Swapping residues in a nanobody against a DUF3168 protein

The target is a DUF3168 domain-containing protein from Alphaproteobacteria.

Target sequence: MTDAALELQKAVFGALAANAALVSALGGRKLHDLAPVRTAYPYVTFGPASTHDWSTDTEEGDEHFFTINVWSSGKGRSEALQLMGLIETALAALPAAITPYVLVNLRRESREIRFDEDLAAYHGLMRFRAVTEPA

Starting nanobody, numbered sequentially along the chain: QVQLQESGGGLVQPGGSLRLSCAASGSISRINSMGWYRQTPGNQRELVATILKTGSTYYADSLKGRFTISRENAENTVYLQMNSLKPEDTAIYYCKYWIYDSLDRFYSYWGQGTQVTVSS

Backbone model:
């Protein structure tokens, strides 16, 4: 994992954790890289991420793709949809300063929801694209 | 295609103020982020400030709160308010825009530069 990817991950976590509506809807700060065994629904996990060189002859930078997973045992899709909306709101507040990098783009590329039969839970999958440059 | 033009530079005494602006021509509805850089002879361009579409900002530590970046989204214009200017702020100032093209590809564009000179 590159230094830019680490600082971006910290900033993303911080933005989610700082959103009171999201934390309240989760019933706490249930934001995990790897969820503890028997973690109560709902909760959020950080999924796969990749970082790619976004440099040109005159510009330095990295392009990042990352995923955020919402897990919900609600009776339908509504809790997962609410949580994904709150995640988008929280990430809209992501700071441009992720020192020693600057964030120059953050966009949600996709979101989807499906029922996971093995877990008996709804899974909301969100994919994001970010671009950082050295400050 | 986007073309950028800075304005507002010039000669100013120490302690003075200047306001730089940068206007875009072309497809301005796709401008995402904007920023200011500066360059002195023999050195690389250094980042001064950026502003995201959300309004979130970044400033280089060397500014000590003397500069303010802002944007007017309706006119796709970025500003740099420069206060308490010092001789060390003398440089060519460039705006930079980050833009999605029609194929959803992310590119950046530089302005032509405007000279700021701070001398007693």
């Amino acid at each position: 994992m590159t230094d830019a990817a680490l600082e971006l991950q910290k900033a993303v976590f911080g933005a989610l954790a700082a959103n009171a509506a999201l934390v309240s809807a989760l019933g706490g700060r249930k934001l995990h890289d790897l969820a503890p065994v028997r973690t109560a629904y709902p909760y959020v996990t950080f999924g796969p991420a990749s970082t790619h060189d976004w440099s040109t002859d005159t510009e330095e930078g990295d392009e990042h793709f990352f995923t955020i997973n919402v897990w919900s045992s609600g009776k339908g899709r509504s809790e997962a949809l609410q949580l994904m909306g709150l995640i988008e709101t929280a990430l809209a507040a992501l700071p441009a300063a992720i020192t020693p990098y600057v964030l120059v783009n953050l966009r949600r590329e996709s979101r989807e929801i499906r029922f996971d039969e093995d877990l008996a839970a709804y899974h909301g999958l969100m994919r994001f694209r970010a671009v950082t440059e050295p400050a | 295609q986007v073309q950028l033009q800075e304005s507002g530079g010039g000669l100013v005494q120490p302690g003075g103020s200047l306001r730089l602006s940068c206007a875009a021509s072309g497809s301005i509805s796709r401008i995402n982020s904007m920023g200011w850089y500066r360059q002195t002879p023999g050195n690389q361009r250094e980042l001064v400030a950026t502003i995201l579409k959300t309004g979130s900002t970044y400033y280089a530590d060397s500014l000590k709160g003397r500069f303010t970046i802002s944007r007017e989204n309706a006119e796709n214009t970025v500003y740099l308010q420069m206060n308490s200017l010092k001789p060390e702020d003398t440089a060519i100032y460039y705006c930079k825009y980050w833009i999605y093209d029609s194929l959803d590809r992310f590119y950046s564009y530089w302005g032509q530069g405007t000279q700021v000179t701070v001398s007693s």

Every structure and every effect on binding described here is a computational prediction, not a measurement.

The first design is Asp104→Pro/Tyr107→Leu, in CDR3. Asp104 forms a salt bridge with target Arg107, while Tyr107 only grazes target Trp54. This variant is predicted to be a far weaker binder than the parent sequence, which is kept. No reliable pose emerges. Losing the charge pair and constraining the loop with proline could both contribute.

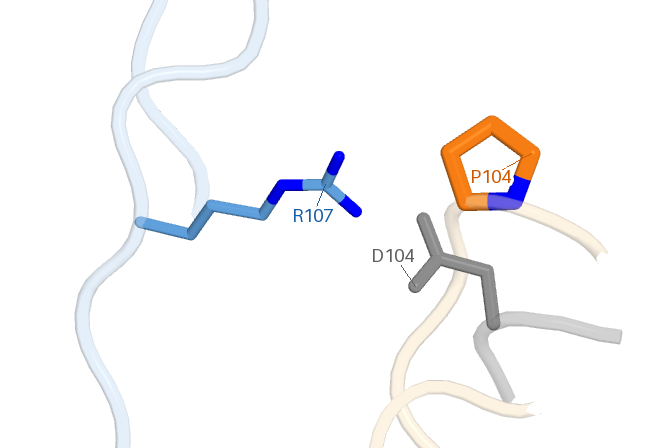
Asp104→Pro beside target Arg107, with the old side chain gray, the new one orange and the target blue. These views use one predicted model apiece and draw its polar contacts as dashes; only those that persist from model to model count as bonds in the text.

Next comes Tyr100→Ile/Tyr107→Glu. In CDR3, Tyr100 hydrogen-bonds to target Asn105 and Arg129 and rests against Asn105 and Arg107; binder Tyr107 skims target Trp54. Set against the parent sequence, the variant shows inferior predicted binding. Ile100 retains only the contact with target Arg107, and Glu107 finds no steady partner. Isoleucine's side chain cannot replace tyrosine's hydrogen bonds, a plausible part of the cost.

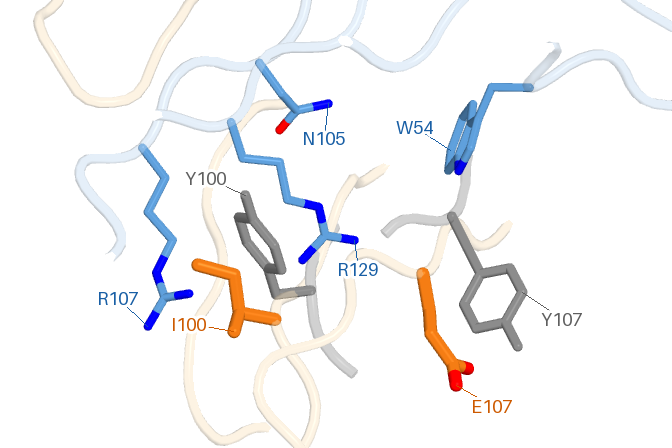
Tyr100→Ile/Tyr107→Glu with target Trp54, Asn105, Arg107 and Arg129.

Consider Ser33→Gly/Leu52→Ile. Ser33, in CDR1, touches target Val104 and hydrogen-bonds to its backbone, while Leu52, in CDR2, covers target Ala96, Leu103 and Val104. The pair worsens modelled binding. Gly33 makes no lasting contact, and Ile52 reaches only target Val104, so lost hydrogen bonding and thinner packing may both matter.

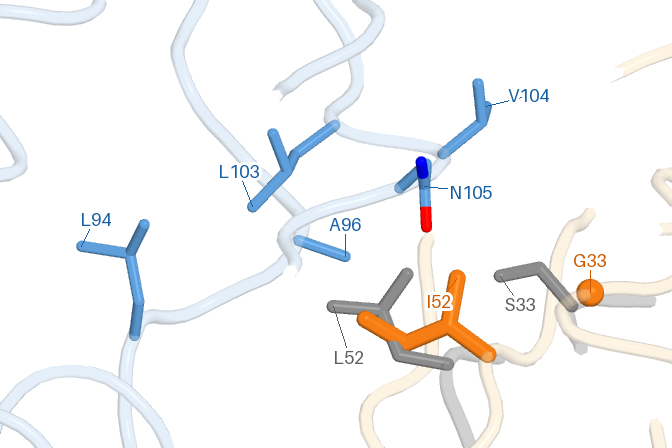
Ser33→Gly/Leu52→Ile with target Ala96, Leu103 and Val104.

Tyr100→Asp/Asp104→Arg replaces the tyrosine that meets target Asn105, Arg107 and Arg129, and the aspartate paired with that same Arg107. The variant is expected to bind more weakly than the parent sequence. Asp100 takes over the salt bridge and bonds to target Asn105, but Arg104 has no stable partner. Relocating the charge pair apparently does not compensate for what is removed.

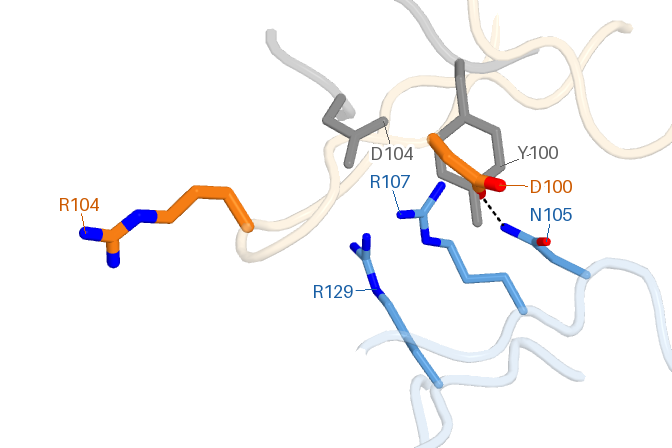
Tyr100→Asp/Asp104→Arg with target Asn105, Arg107 and Arg129.

Ser56→Gly removes a CDR2 side chain that hydrogen-bonds to the backbone of target Ala96. Compared with the parent sequence, its computed binding is superior, and the swap is carried forward. Gly56 merely brushes target Leu94, Pro95 and Ala96, but binder Thr57 gains a backbone-to-backbone hydrogen bond with Ala96, and framework Trp110 bonds to target Glu59. Small, flexible glycine probably lets the two backbones settle together.

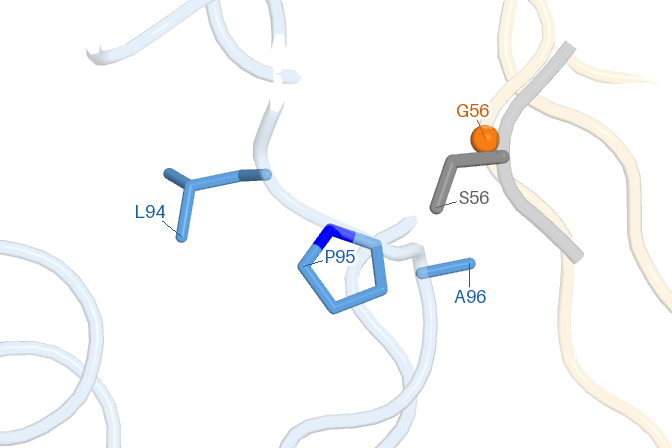
Ser56→Gly with target Leu94, Pro95 and Ala96.

Now take Asn32→Arg/Thr57→Met. Asn32, in CDR1, hydrogen-bonds to target Asn105, and Thr57 makes the backbone link to target Ala96. Together the swaps reduce predicted binding. The nanobody docks differently, with Met57 just reaching target Asn105. Arg32 lies against target Trp54 and pairs with Glu63, but also approaches the target's positive Arg129. Repulsion and the lost backbone link may outweigh the new salt bridge.

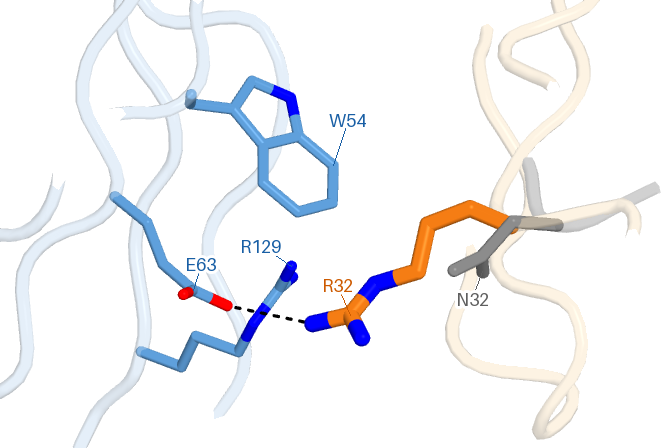
Asn32→Arg with target Trp54, Glu63 and Arg129, the old binder overlaid on the new pose.

Ser29→Asp/Ile31→Tyr changes two CDR1 residues that have no consistent contact with the target. This variant is predicted to be a stronger binder and becomes the parent sequence. Neither new residue holds a steady contact either, so the contacts leave the gain unexplained.

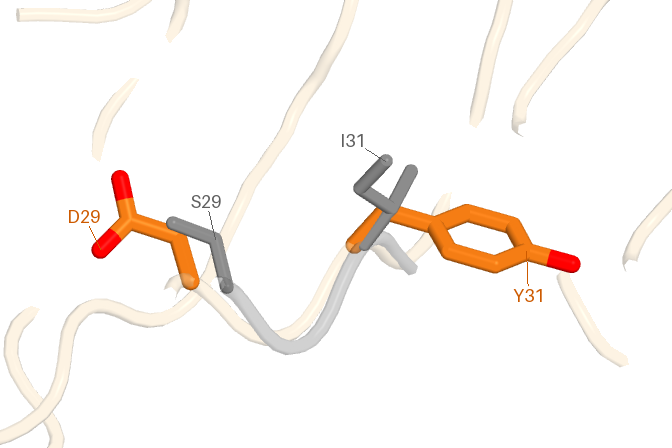
Ser29→Asp/Ile31→Tyr, with no target residue near enough to draw.

Ser33→Ala removes the hydroxyl from a residue that touches target Val104 and bonds to its backbone. Against the parent sequence, modelled binding is inferior. Ala33 still touches Val104, which points to the missing hydrogen bond as the likely cost. Binder Trp98 also loses contact with target Trp54.

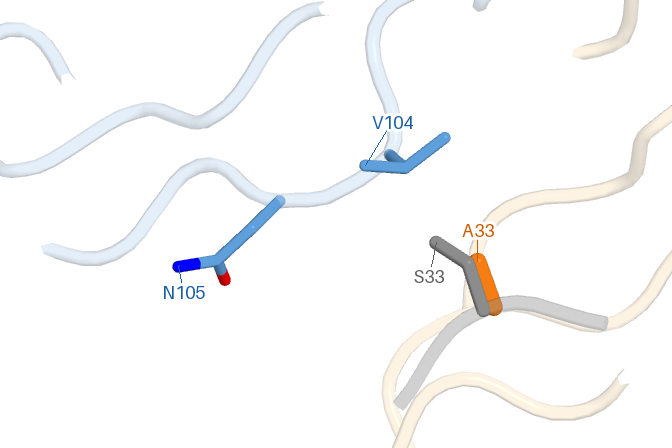
Ser33→Ala with target Val104 and Asn105.

Consider Asn32→Ser/Trp98→Asn. Asn32 bonds to target Asn105, while Trp98, in CDR3, spans target Trp54, Val104 and Glu133 and hydrogen-bonds to the last. The combination sharply worsens predicted binding. No dependable pose is found. Asparagine is probably too small to replace tryptophan's broad ring, although the two swaps are not tested separately.

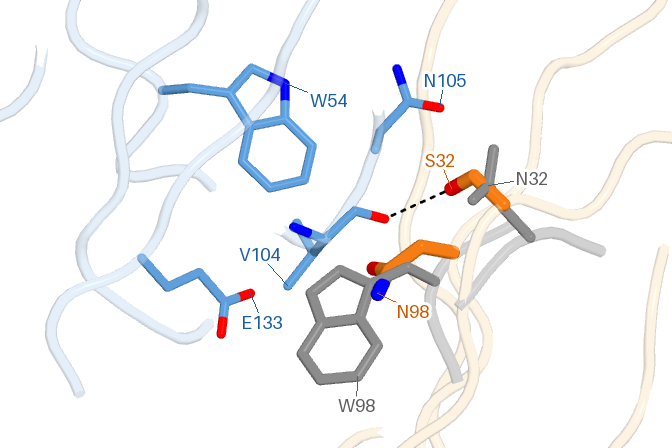
Asn32→Ser/Trp98→Asn with target Trp54, Val104, Asn105 and Glu133.

Tyr58→Trp enlarges a CDR2 ring that sits on target Ala96, Ala97, Val102 and Ala135. The variant is computed to be a weaker binder than the parent sequence. Trp58 meets the same residues. Elsewhere, backbone hydrogen bonds appear, but binder Ser33 and Leu47 lose their packing with target Val104 and Ala135, respectively. The bulkier ring may shift the surrounding fit.

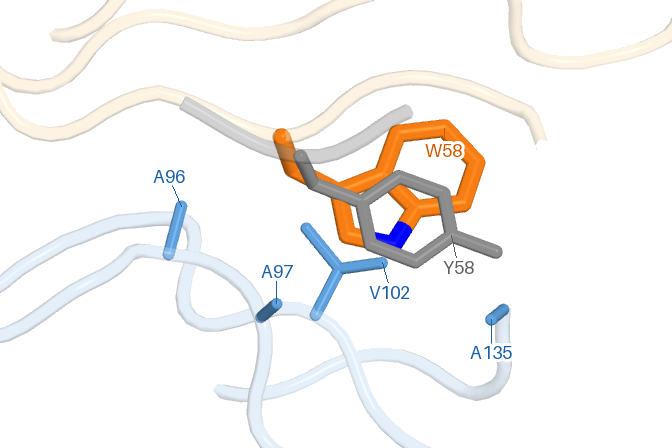
Tyr58→Trp with target Ala96, Ala97, Val102 and Ala135.

The next design is Lys53→Ser/Phe106→Ile. Lys53, in CDR2, has no regular partner. Phe106, in CDR3, contacts target Trp54, Val104, Asn105 and Val131, with a backbone hydrogen bond to Trp54. Set against the parent sequence, predicted binding is superior, and both swaps are kept. Ile106 preserves these contacts except Val104, while binder Tyr31, Ser33 and Leu52 all gain contacts with target Asn105. A smaller hydrophobic residue may let the loops close around that asparagine, though Ser53 could also contribute.

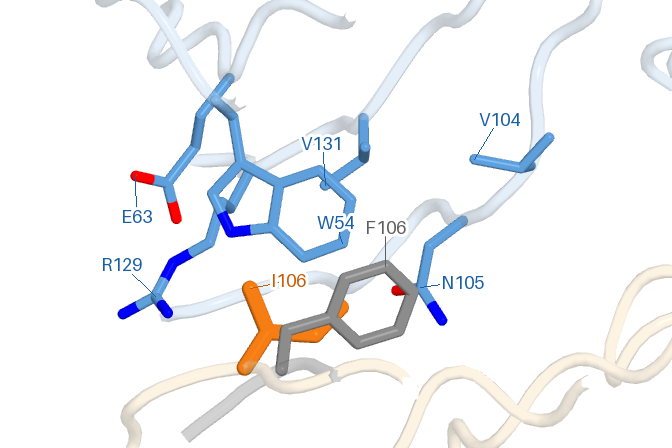
Phe106→Ile with target Trp54, Val104, Asn105 and Val131.

Now take Gly56→Leu, where the glycine lightly touches target Leu94 and Ala96. The swap greatly worsens modelled binding. The complex has no trustworthy pose. Since glycine also outperforms serine here, the likely problem is a lack of room beside the target loop.

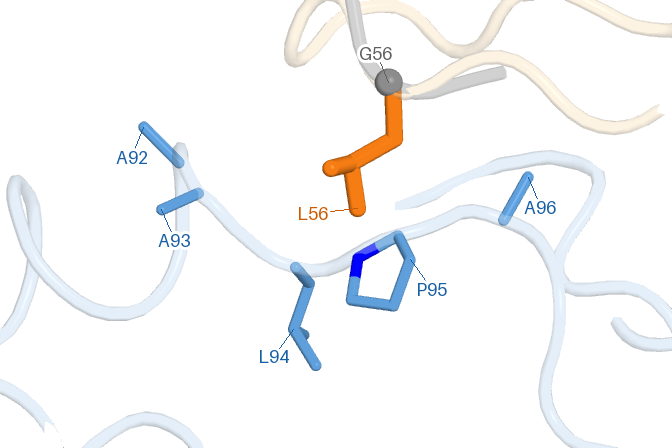
Gly56→Leu overlaid on the parent's pose, beside target Ala92 through Ala96.

In Thr57→Ile/Lys96→Asp, the threonine supplies the backbone link to target Ala96, and the CDR3 lysine forms a salt bridge with target Glu133. This variant is predicted to bind far more weakly than the parent sequence. It cannot be placed with confidence. Aspartate facing glutamate would turn attraction into repulsion, though Ile57 may add to the damage.

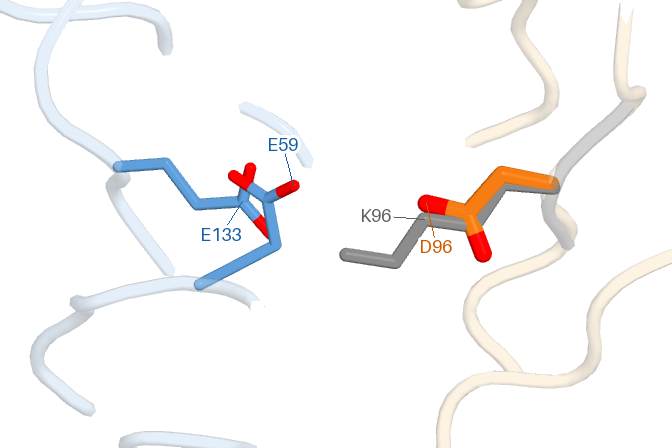
Lys96→Asp overlaid on the parent's pose, with target Glu59 and Glu133.

Tyr31→Ile/Tyr100→Trp changes two tyrosines. Tyr31 now makes a backbone hydrogen bond to target Asn105 and leans on Arg107; Tyr100 bonds to target Asn105 and lies against it, Arg107 and Arg129. Compared with the parent sequence, computed binding is far inferior. No convincing pose results. Earlier designs dock with Ile31, which casts suspicion on the bulk of Trp100 without proving it responsible.

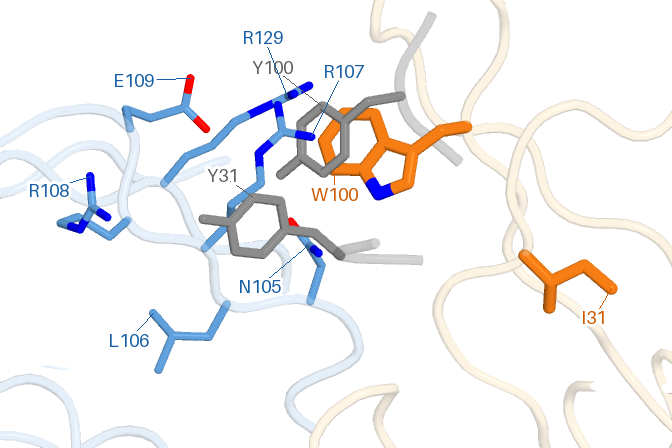
Tyr31→Ile/Tyr100→Trp with target Asn105, Arg107 and Arg129.

Consider Gly56→Met/Thr57→His. Gly56 grazes target Leu94 and Ala96, and Thr57 pairs its backbone with that alanine's. The swaps severely reduce predicted binding. No pose is well supported. Methionine may crowd the target loop as leucine seems to, although histidine's share is unknown.

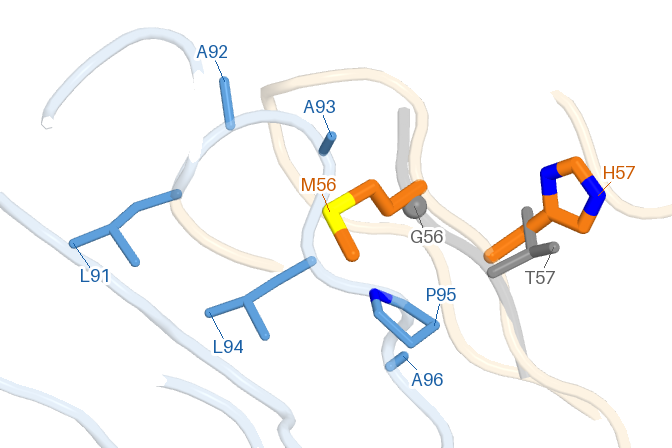
Gly56→Met/Thr57→His overlaid on the parent's pose, beside target Leu91 through Ala96.

Ile106→Pro replaces a residue that nestles against target Trp54, Asn105 and Val131 and makes a backbone hydrogen bond to Trp54. The variant is expected to be a much weaker binder than the parent sequence. Pro106 keeps only the packing against Trp54, and binder Ser33 loses its bond to target Asn105. Proline's short reach and lack of a backbone NH probably explain the drop.

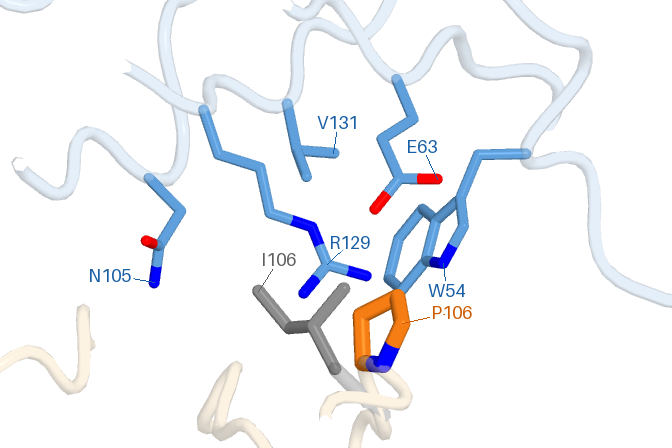
Ile106→Pro with target Trp54, Asn105 and Val131.

Ser33→Ala returns in the current parent sequence, where the serine bonds to both the backbone of target Val104 and target Asn105. Against this parent, predicted binding is far inferior. Ala33 touches Val104 but makes neither bond. Binder Tyr37, Leu52 and Trp98 also lose contacts, although Ser108 gains a bond to target Glu59. The hydroxyl's additional role may be why this swap costs more than before.

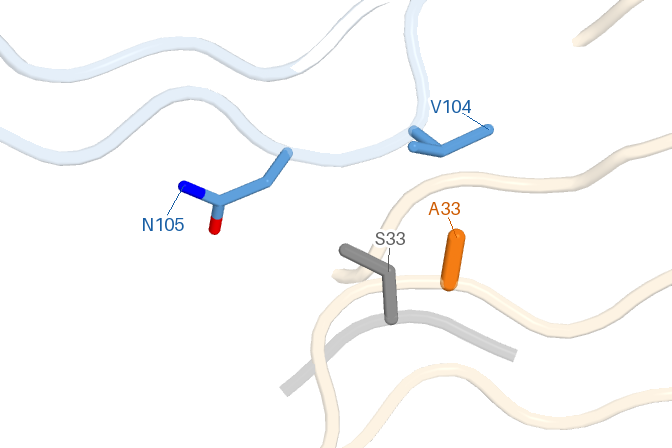
Ser33→Ala beside target Val104 and Asn105.

The best design overall is Ser29→Asp/Ile31→Tyr/Lys53→Ser/Ser56→Gly/Phe106→Ile. It is predicted to bind far better than the starting nanobody, with moderate confidence in the modelled interface.

Final sequence: QVQLQESGGGLVQPGGSLRLSCAASGSIDRYNSMGWYRQTPGNQRELVATILSTGGTYYADSLKGRFTISRENAENTVYLQMNSLKPEDTAIYYCKYWIYDSLDRIYSYWGQGTQVTVSS

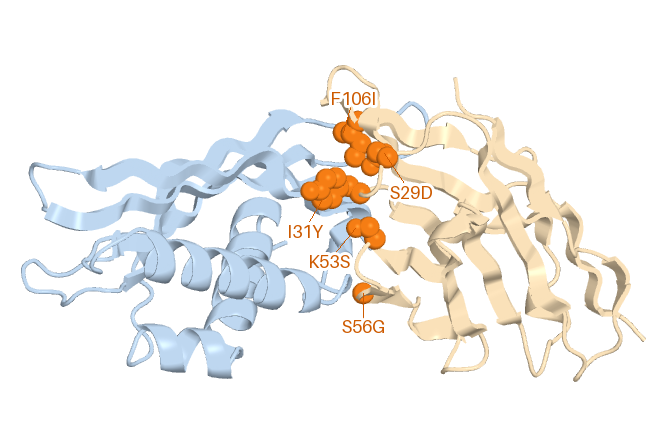
The final complex, with the target pale blue, the binder pale orange and side chains that differ from the start as orange spheres.

The predictions favor a binder that covers the target strand from Val102 to Arg107 with both packing and hydrogen bonds. On the binder, Leu47, Thr50, Leu52, Tyr58 and Trp98 cover the nonpolar residues, while Tyr31, Ser33, Tyr100 and Ile106 gather around target Asn105. Single swaps give the clearest preferences: a small hydroxyl side chain at binder position 33, tyrosine over tryptophan at 58, isoleucine over proline at 106, and glycine at 56, where it seems to let Thr57 meet the backbone of target Ala96.

Paired swaps suggest, less firmly, keeping a large aromatic at binder position 98, tyrosine at 100, a positive charge at 96 facing target Glu133, and a negative charge at 104 facing target Arg107. The predictions disfavor reversing those charges, adding bulk at binder position 56, removing the hydroxyl at 33, and placing proline at the CDR3 contact positions tested.